Interviewer: The target is a STAS/SEC14 domain-containing protein from Flavobacteriaceae.

Target sequence: MEKVYSLNFGNLIFYENYVVSIVNEGVEFKKEENDVLLQIARKHFGNIPYGFISYRMYSYSVDPMVYKESSQEENIKAIAIVSSKEVNNLSFEIEKLFFSKELQHFEQLDEAVNWIKNILDSYRPKKAI

Starting minibinder: NKRKDIVLKRIAKYKKDAAKGVPREVALKLAYQLKELIEKQGIKPKYKDIDAHLNAAEELLDEKEALQFLKAFLNLVEYHVKNA

A model of the two together, with the target as the first chain:
């Protein structure tokens, strides 16, 4: 079910309709890193709507211009940030200004997964007619 | 630390200005002036994203968003200055 990609800037864990990103300590997450992530996600999900979870276990920086690029990604329906550190909560208040789609902050991963799944349910075809 | 106190007092002043509301150009100006003050005081906060945040705000944020940016920016700068 899940597939893991180990990259030089972190790990991506792919599930049926969402991906969890764990970026390494001290990384500067910019366009180059985001392009790699999006390329892998496009190959994995194809045309399936999916969610993205940034699980912030370590301290790293994010160039907010990546949110402009990610906002243009048709199949990303929601982004969740998971962190309990005060500095990350403060940074979230800036970051959310640059993302035009569903963006939310959570302290625990299972909360983010549930939120993502609820949003994605509105984009799934119903099984029965 | 007197250097930090100078910056923290300026942050408190700008928080009052932001609470009253300021035009976009003023909000951005205050944010850049705060960065300049930090540099002048020789404080080296661990706010690595500061330039990226300022550049993106200037390029992408409208009138309402620029004020929201200033408020969030002041809180984040305050955190990093206190922990510098």
């Amino acid at each position: 079910m899940e597939k893991v990609y180990s990259l030089n800037f972190g790990n991506l864990i792919f599930y049926e309709n969402y991906v969890v990103s764990i970026v390494n300590e001290g990384v500067e997450f910019k366009k180059e890193e985001n392009d790699v992530l999006l390329q892998i996600a496009r190959k994995h999900f194809g045309n399936i709507p999916y969610g993205f979870i940034s699980y912030r276990m370590y301290s790293y920086s994010v160039d907010p211009m990546v949110y402009k690029e990610s906002s243009q990604e048709e199949n990303i329906k929601a982004i969740a940030i998971v962190s309990s550190k005060e500095v990350n909560n403060l940074s979230f208040e800036i970051e959310k200004l640059f993302f035009s789609k569903e963006l939310q902050h959570f302290e625990q991963l299972d909360e983010a997964v549930n939120w993502i799944k609820n949003i994605l349910d509105s984009y799934r075809p119903k099984k029965a007619i | 630390n007197k250097r930090k106190d100078i910056v923290l007092k300026r942050i408190a002043k700008y928080k009052k200005d932001a609470a009253k509301g300021v035009p976009r150009e003023v909000a951005l100006k205050l944010a850049y002036q705060l960065k300049e003050l930090i540099e002048k005081q020789g404080i080296k906060p661990k706010y690595k994203d500061i330039d990226a945040h300022l550049n993106a705000a200037e390029e992408l944020l409208d009138e309402k968003e620029a004020l929201q940016f200033l408020k969030a920016f002041l809180n984040l700068v305050e955190y990093h200055v206190k922990n510098a």

Designer: All structures and binding changes here are computed, not measured.

Interviewer: In the binder's fourth helix, Gln68 touches the target's Leu97, Asn75 grazes Leu90, and Tyr79 lies against Glu86, Val87 and Leu90. True or false: Q68L, N75F and Y79I together boost affinity.

Designer: False; predicted affinity falls sharply. The variant has no reliably modelled placement, so contacts can't explain why. The starting design remains the current lead.

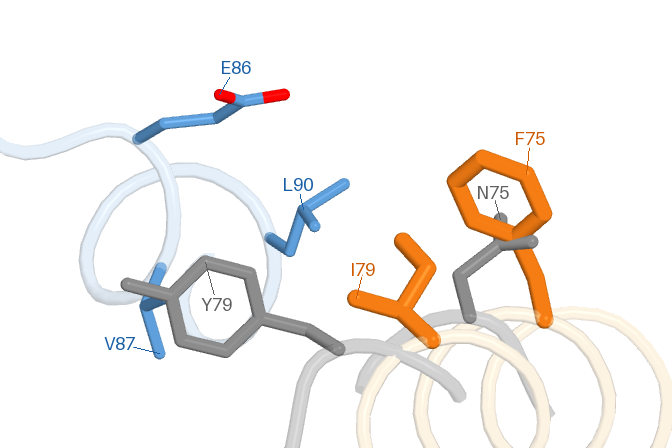
Y79I and N75F near the target's Glu86, Val87 and Leu90, with old side chains gray, new ones orange and target residues blue. These views use one predicted model apiece and draw its polar contacts as dashes; the description keeps to bonds found in a majority of the models.

Interviewer: Binder Ala12 and Lys48 make no lasting target contact, while Phe73 meets the target's Ile94. Do A12E, K48F and F73L impair binding?

Designer: No, predicted binding improves, and this becomes the current lead. Phe48 reaches Ile94, Leu73 only brushes it, and Glu12 stays clear. Binder Tyr47 now hydrogen-bonds to the target's Glu25 and meets Ser59 and Tyr60. That repositioned loop may help, though no replacement is isolated.

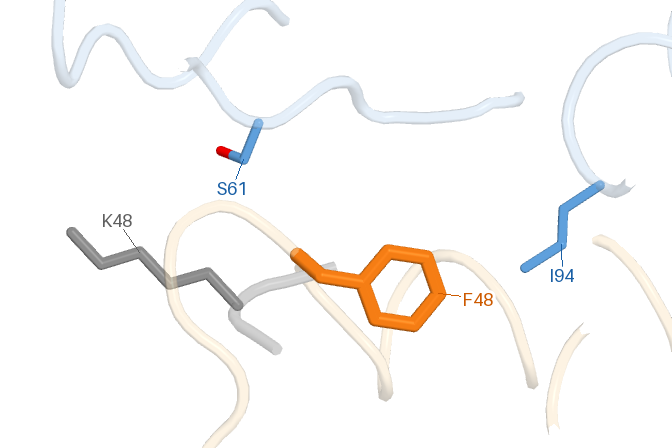
K48F with the target's Ser61 and Ile94.

Interviewer: Besides those contacts, Tyr47 touches the target's Gly26. Binder Glu65 skims Leu97, and Leu73 skims Ile94. What do you predict for complex formation with Y47H, E65Q and L73I?

Designer: It should be about unaffected, so the current lead stays. His47 loses Glu25 and Gly26, but Gln65 hydrogen-bonds to the target's Leu97 backbone and Ile73 settles against Ile94. Gains and losses may cancel.

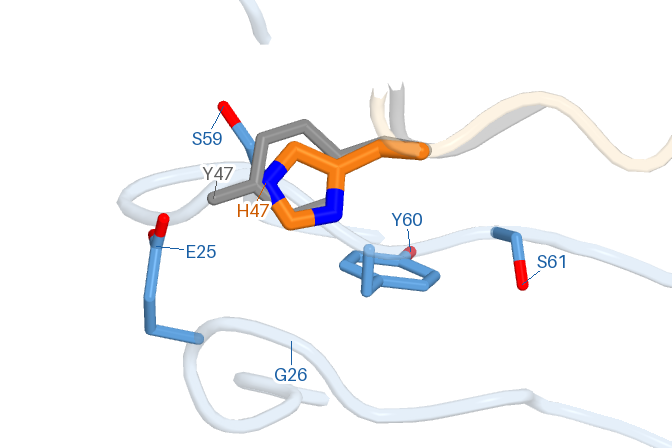
Y47H with the target's Glu25, Gly26, Ser59, Tyr60 and Ser61.

Interviewer: In the binder's third helix, Ala56 nestles against the target's Pro64, Met65 and Phe98, and Ala57 grazes Phe98. Asn75 grazes Leu90. Do A56M, A57V and N75W leave binding unchanged?

Designer: No, predicted binding drops steeply, and they are discarded. Val57 and Trp75 still make only glancing contact. Met56 adds the target's Lys68, but binder Leu60 loses Met65. Extra bulk at 56 may push the helix off its seat.

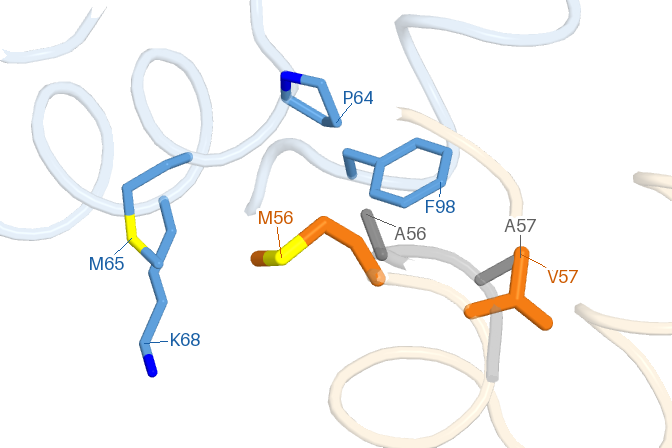
A56M and A57V with the target's Pro64, Met65, Lys68 and Phe98.

Interviewer: Binder Phe69 contacts the target's Ile94 and Phe98, while Ala57 brushes Phe98 and Glu65 brushes Leu97. What do A57K, E65F and F69L do to the strength of the complex?

Designer: They weaken it greatly in the prediction, so none is kept. Phe65 gains Leu97 and Phe98, but Leu69 trades both its partners for Leu97, and Lys57 loses touch. Binder Ala56 leaves Pro64 and Met65, suggesting that the hydrophobic center has slipped.

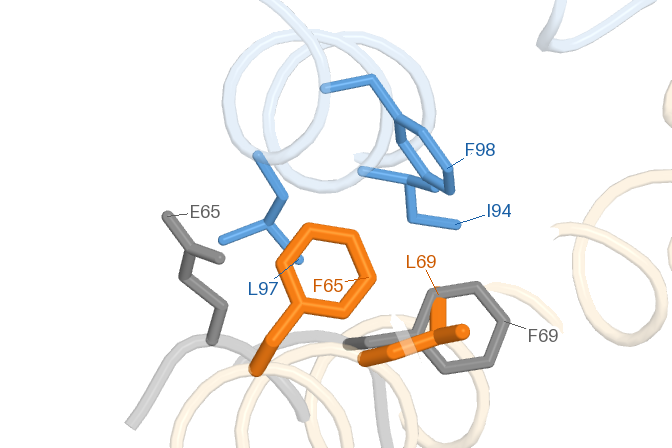
F69L and E65F with the target's Ile94, Leu97 and Phe98.

Interviewer: Binder Tyr79 covers the target's Glu86, Val87 and Leu90. Can I order Y79L without worrying about losing binding?

Designer: No, predicted binding drops, so tyrosine stays. Leucine keeps all three partners, yet binder Leu76 loses Ile94 and Phe69 shifts from Phe98 to Leu97. The broad ring may hold the whole helix in position.

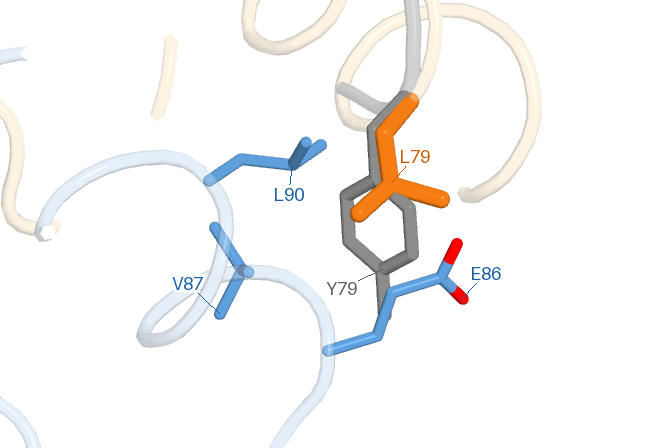
Y79L with the target's Glu86, Val87 and Leu90.

Interviewer: Binder His53 touches the target's Pro64, Glu65 skims Leu97, and Ala72 sits against Glu93 and Ile94. True or false: H53F, E65N and A72V raise affinity.

Designer: False; predicted affinity goes down, and the current lead stands. Phe53 adds Ile94, Asn65 meets Leu97 and Val72 adds Leu90. However, binder Phe48, Leu60 and Leu61 each lose a partner, so the larger side chains may be displacing their neighbors.

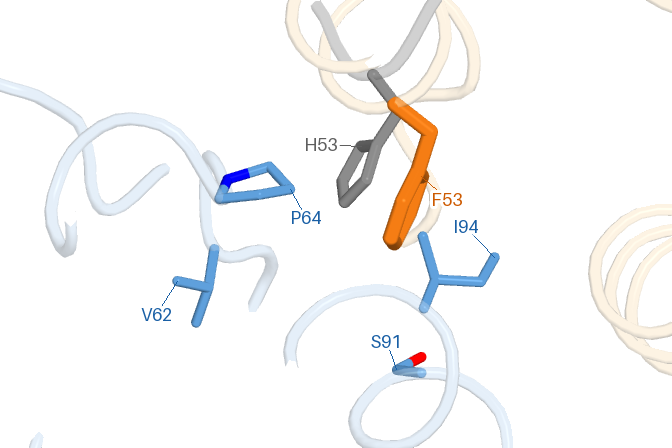
H53F with the target's Val62, Pro64, Ser91 and Ile94.

Interviewer: Val26, in the binder's second helix, has no regular contact with the target. Does V26S impair binding?

Designer: No, it improves predicted binding and joins the current lead. Ser26 is also away from the target, so contacts don't explain the gain. An effect on the binder's own fold is possible.

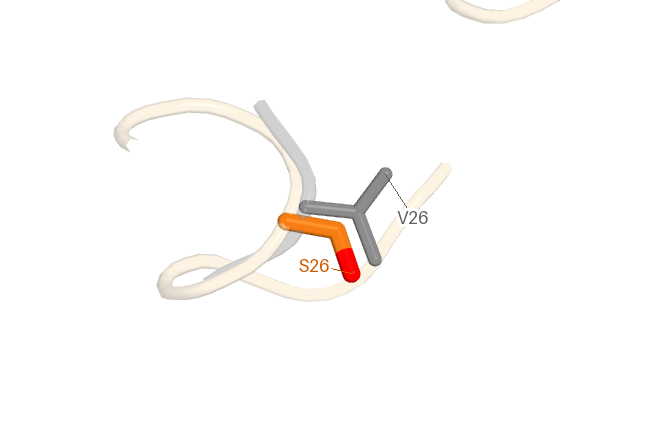
V26S, with no target residue close enough to draw.

Interviewer: Binder Lys13 is off the interface, Glu59 grazes the target's Met65 and Lys68, and Gln68 touches Leu97. How should K13E, E59Y and Q68K affect complex formation?

Designer: Hardly at all, by the prediction, so they aren't adopted. Neither Glu13 nor Tyr59 engages the target. The binder's new Lys68 still meets Leu97, probably because lysine, like glutamine, has a nonpolar stem.

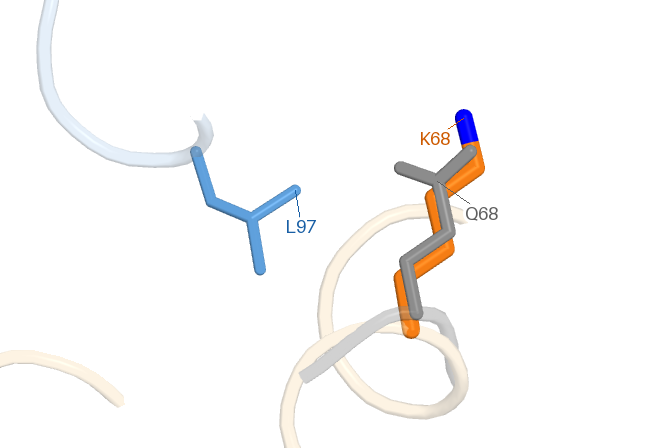
Q68K with the target's Leu97.

Interviewer: Binder Ala56 faces the target's Pro64, Met65 and Phe98, Glu65 skims Leu97, and Leu76 contacts Leu90 and Ile94. Do A56M, E65Q and L76I leave binding unchanged?

Designer: No, predicted binding falls a long way, and the current lead holds. Gln65 and Ile76 keep the same partners. Met56 again reaches the target's Lys68, while binder Leu60 loses both that residue and Met65. Crowding at 56 looks plausible, though isoleucine's poorer fit to helices could contribute.

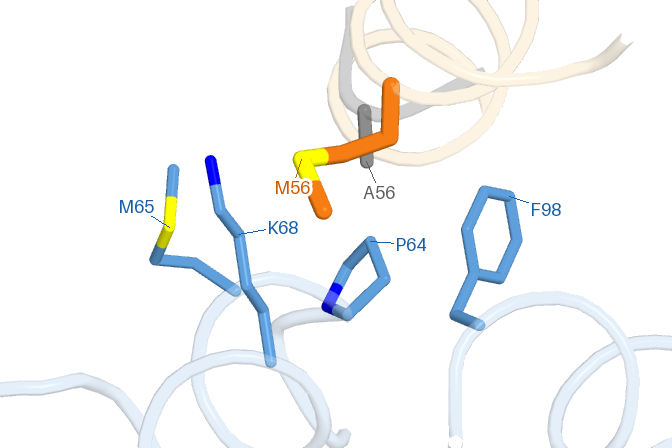
A56M with the target's Pro64, Met65, Lys68 and Phe98.

Interviewer: Binder His53 meets the target's Pro64, Ala57 brushes Phe98, and Ala72 adjoins Glu93 and Ile94. What do H53V, A57Y and A72E do to the complex?

Designer: They are predicted to weaken it and are set aside. Val53 and Tyr57 gain no partners. Glu72 puts a negative charge beside the target's Glu93, and repulsion is a likely cost. Binder Leu60 also loses Met65 and Lys68.

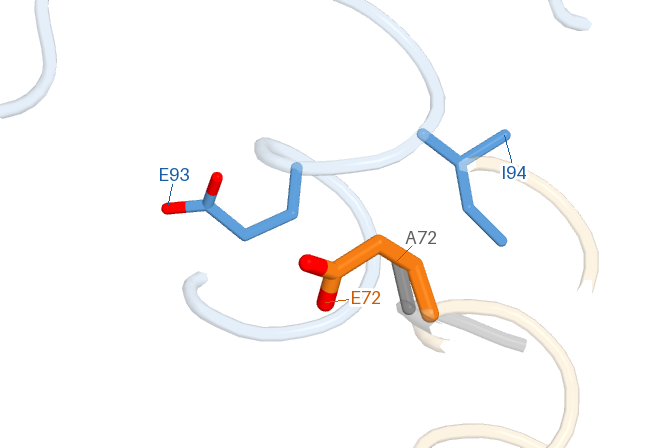
A72E with the target's Glu93 and Ile94.

Interviewer: Binder Phe48 touches the target's Ile94, Leu73 grazes it, and Ala56 meets Pro64, Met65 and Phe98. Can I order F48L, A56L and L73F without risking binding?

Designer: No, expect a large loss; the current lead stays. Leu48 merely skims the target's Ser61, while Phe73 regains Ile94. Leu56 keeps alanine's partners, but binder Leu60 loses Met65, as it does whenever 56 grows. That suggests little spare room, although 56 never changes alone.

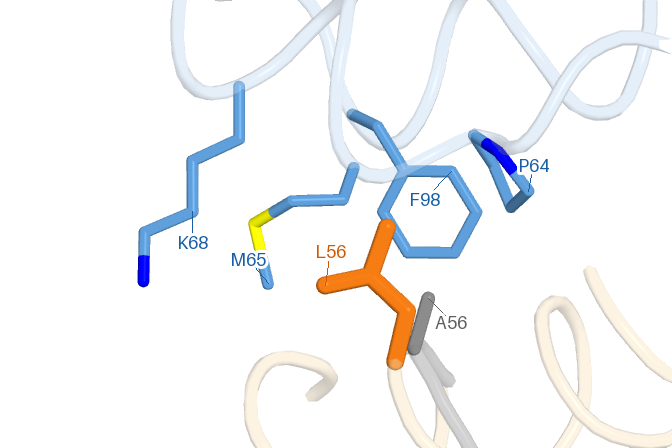
A56L with the target's Pro64, Met65, Lys68 and Phe98.

Interviewer: Binder Phe48, Ala72 and Leu76 all touch the target's Ile94, with Ala72 also meeting Glu93 and Leu76 meeting Leu90. True or false: F48I, A72E and L76F boost affinity.

Designer: False; predicted affinity plunges, so they are dropped. Ile48 adds Ser91, and Phe76 adds Val87 and Ser91. But Glu72 loses Ile94 and again faces Glu93, while binder Tyr47 loses its Glu25 hydrogen bond. Repulsion and a shifted fit probably outweigh the added contacts.

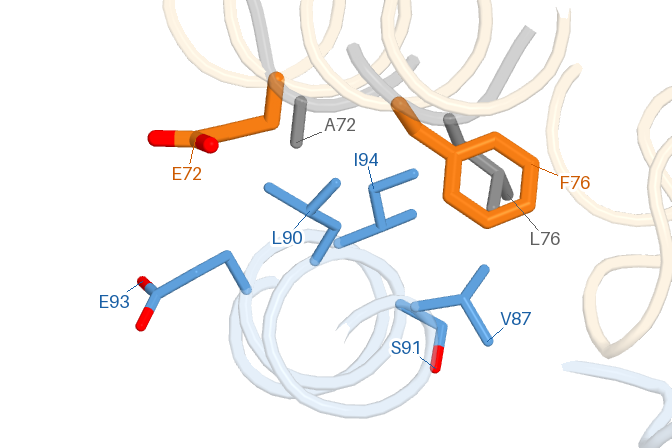
L76F and A72E with the target's Val87, Leu90, Ser91, Glu93 and Ile94.

Interviewer: Binder Pro45 lies in a loop clear of the target, Gln68 touches the target's Leu97, and His80 grazes Val87. Do P45L, Q68K and H80L impair binding?

Designer: No, predicted binding improves, and all three enter the current lead. Their own contacts scarcely change. Binder Tyr47 sits closer against Glu25 and Leu76 gains Ser91, while Phe48 leaves Ile94. Q68K appeared earlier in a neutral variant, so the other two may matter more, perhaps by letting the loop and helix settle.

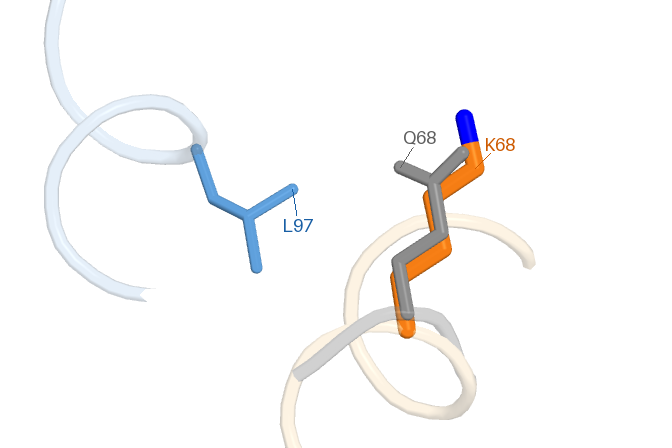
Q68K with the target's Leu97.

Interviewer: Binder Tyr47 spans the target's Glu25, Gly26, Ser59 and Tyr60, Glu65 skims Leu97, and Tyr79 covers Glu86, Val87 and Leu90. What is the forecast for Y47I, E65Q and Y79N?

Designer: Complex formation is predicted to be disfavored, so the current lead remains. Ile47 cannot hydrogen-bond to Glu25 and also loses Gly26, while Asn79 keeps only Leu90. Gln65 bonds to the Leu97 backbone, apparently too little to offset losing both rings.

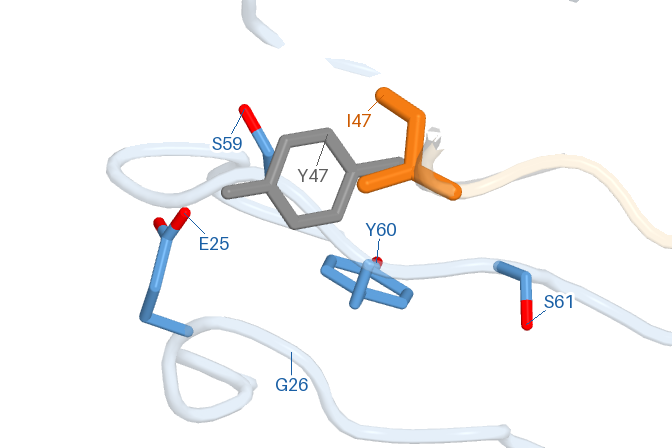
Y47I with the target's Glu25, Gly26, Ser59, Tyr60 and Ser61.

Interviewer: Binder Glu59 just brushes the target's Met65. Does E59A leave binding unchanged?

Designer: Yes, predicted binding is about the same, and the current lead keeps glutamate. Ala59 loses that light contact, which probably contributes little.

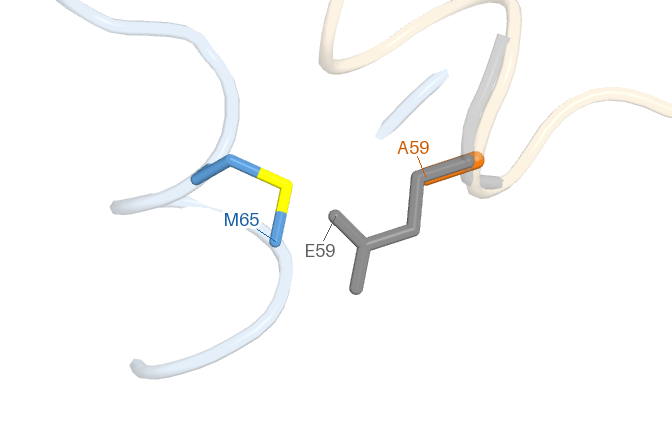
E59A with the target's Met65.

Interviewer: Which design comes out best overall?

Designer: The one carrying A12E, V26S, P45L, K48F, Q68K, F73L and H80L. It is predicted to bind far better than the start, with a confidently modelled interface.

Final sequence: NKRKDIVLKRIEKYKKDAAKGVPRESALKLAYQLKELIEKQGIKLKYFDIDAHLNAAEELLDEKEALKFLKALLNLVEYLVKNA

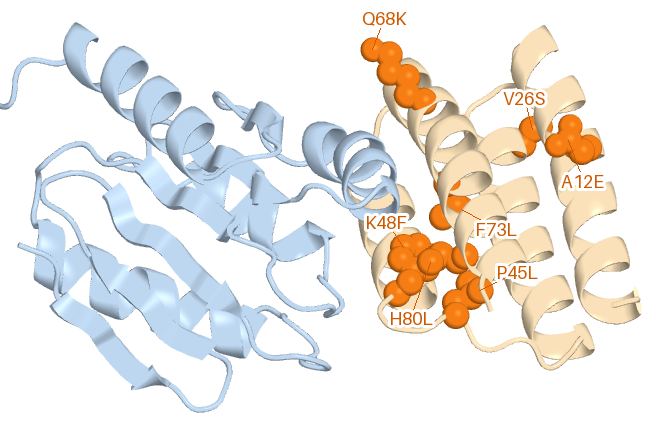
The whole final complex, with the target pale blue, the binder pale orange and side chains that differ from the start as orange spheres.

Interviewer: What does this target want from a binder?

Designer: The predictions favor two helices covering its hydrophobic patch. Binder Leu60, Leu61, Phe69, Leu73 and Leu76 supply nonpolar surface for the target's Met65, Leu90, Ile94, Leu97 and Phe98, while His53 rests against Pro64. Among these, small residues seem best: Ala56 against Pro64, Met65 and Phe98, and Ala72 against Glu93 and Ile94.

At the edges, they favor tyrosine at binder position 79, over the target's Glu86, Val87 and Leu90, and at 47, where it hydrogen-bonds to Glu25, though histidine there is tolerated in one combination. Positions 59 and 68 seem more forgiving.

They argue against bulk at 56, negative charge at 72 and smaller side chains at 79. Most of this is inferred from combined replacements, but extra contacts repeatedly fail to improve predicted binding when the existing fit is disturbed.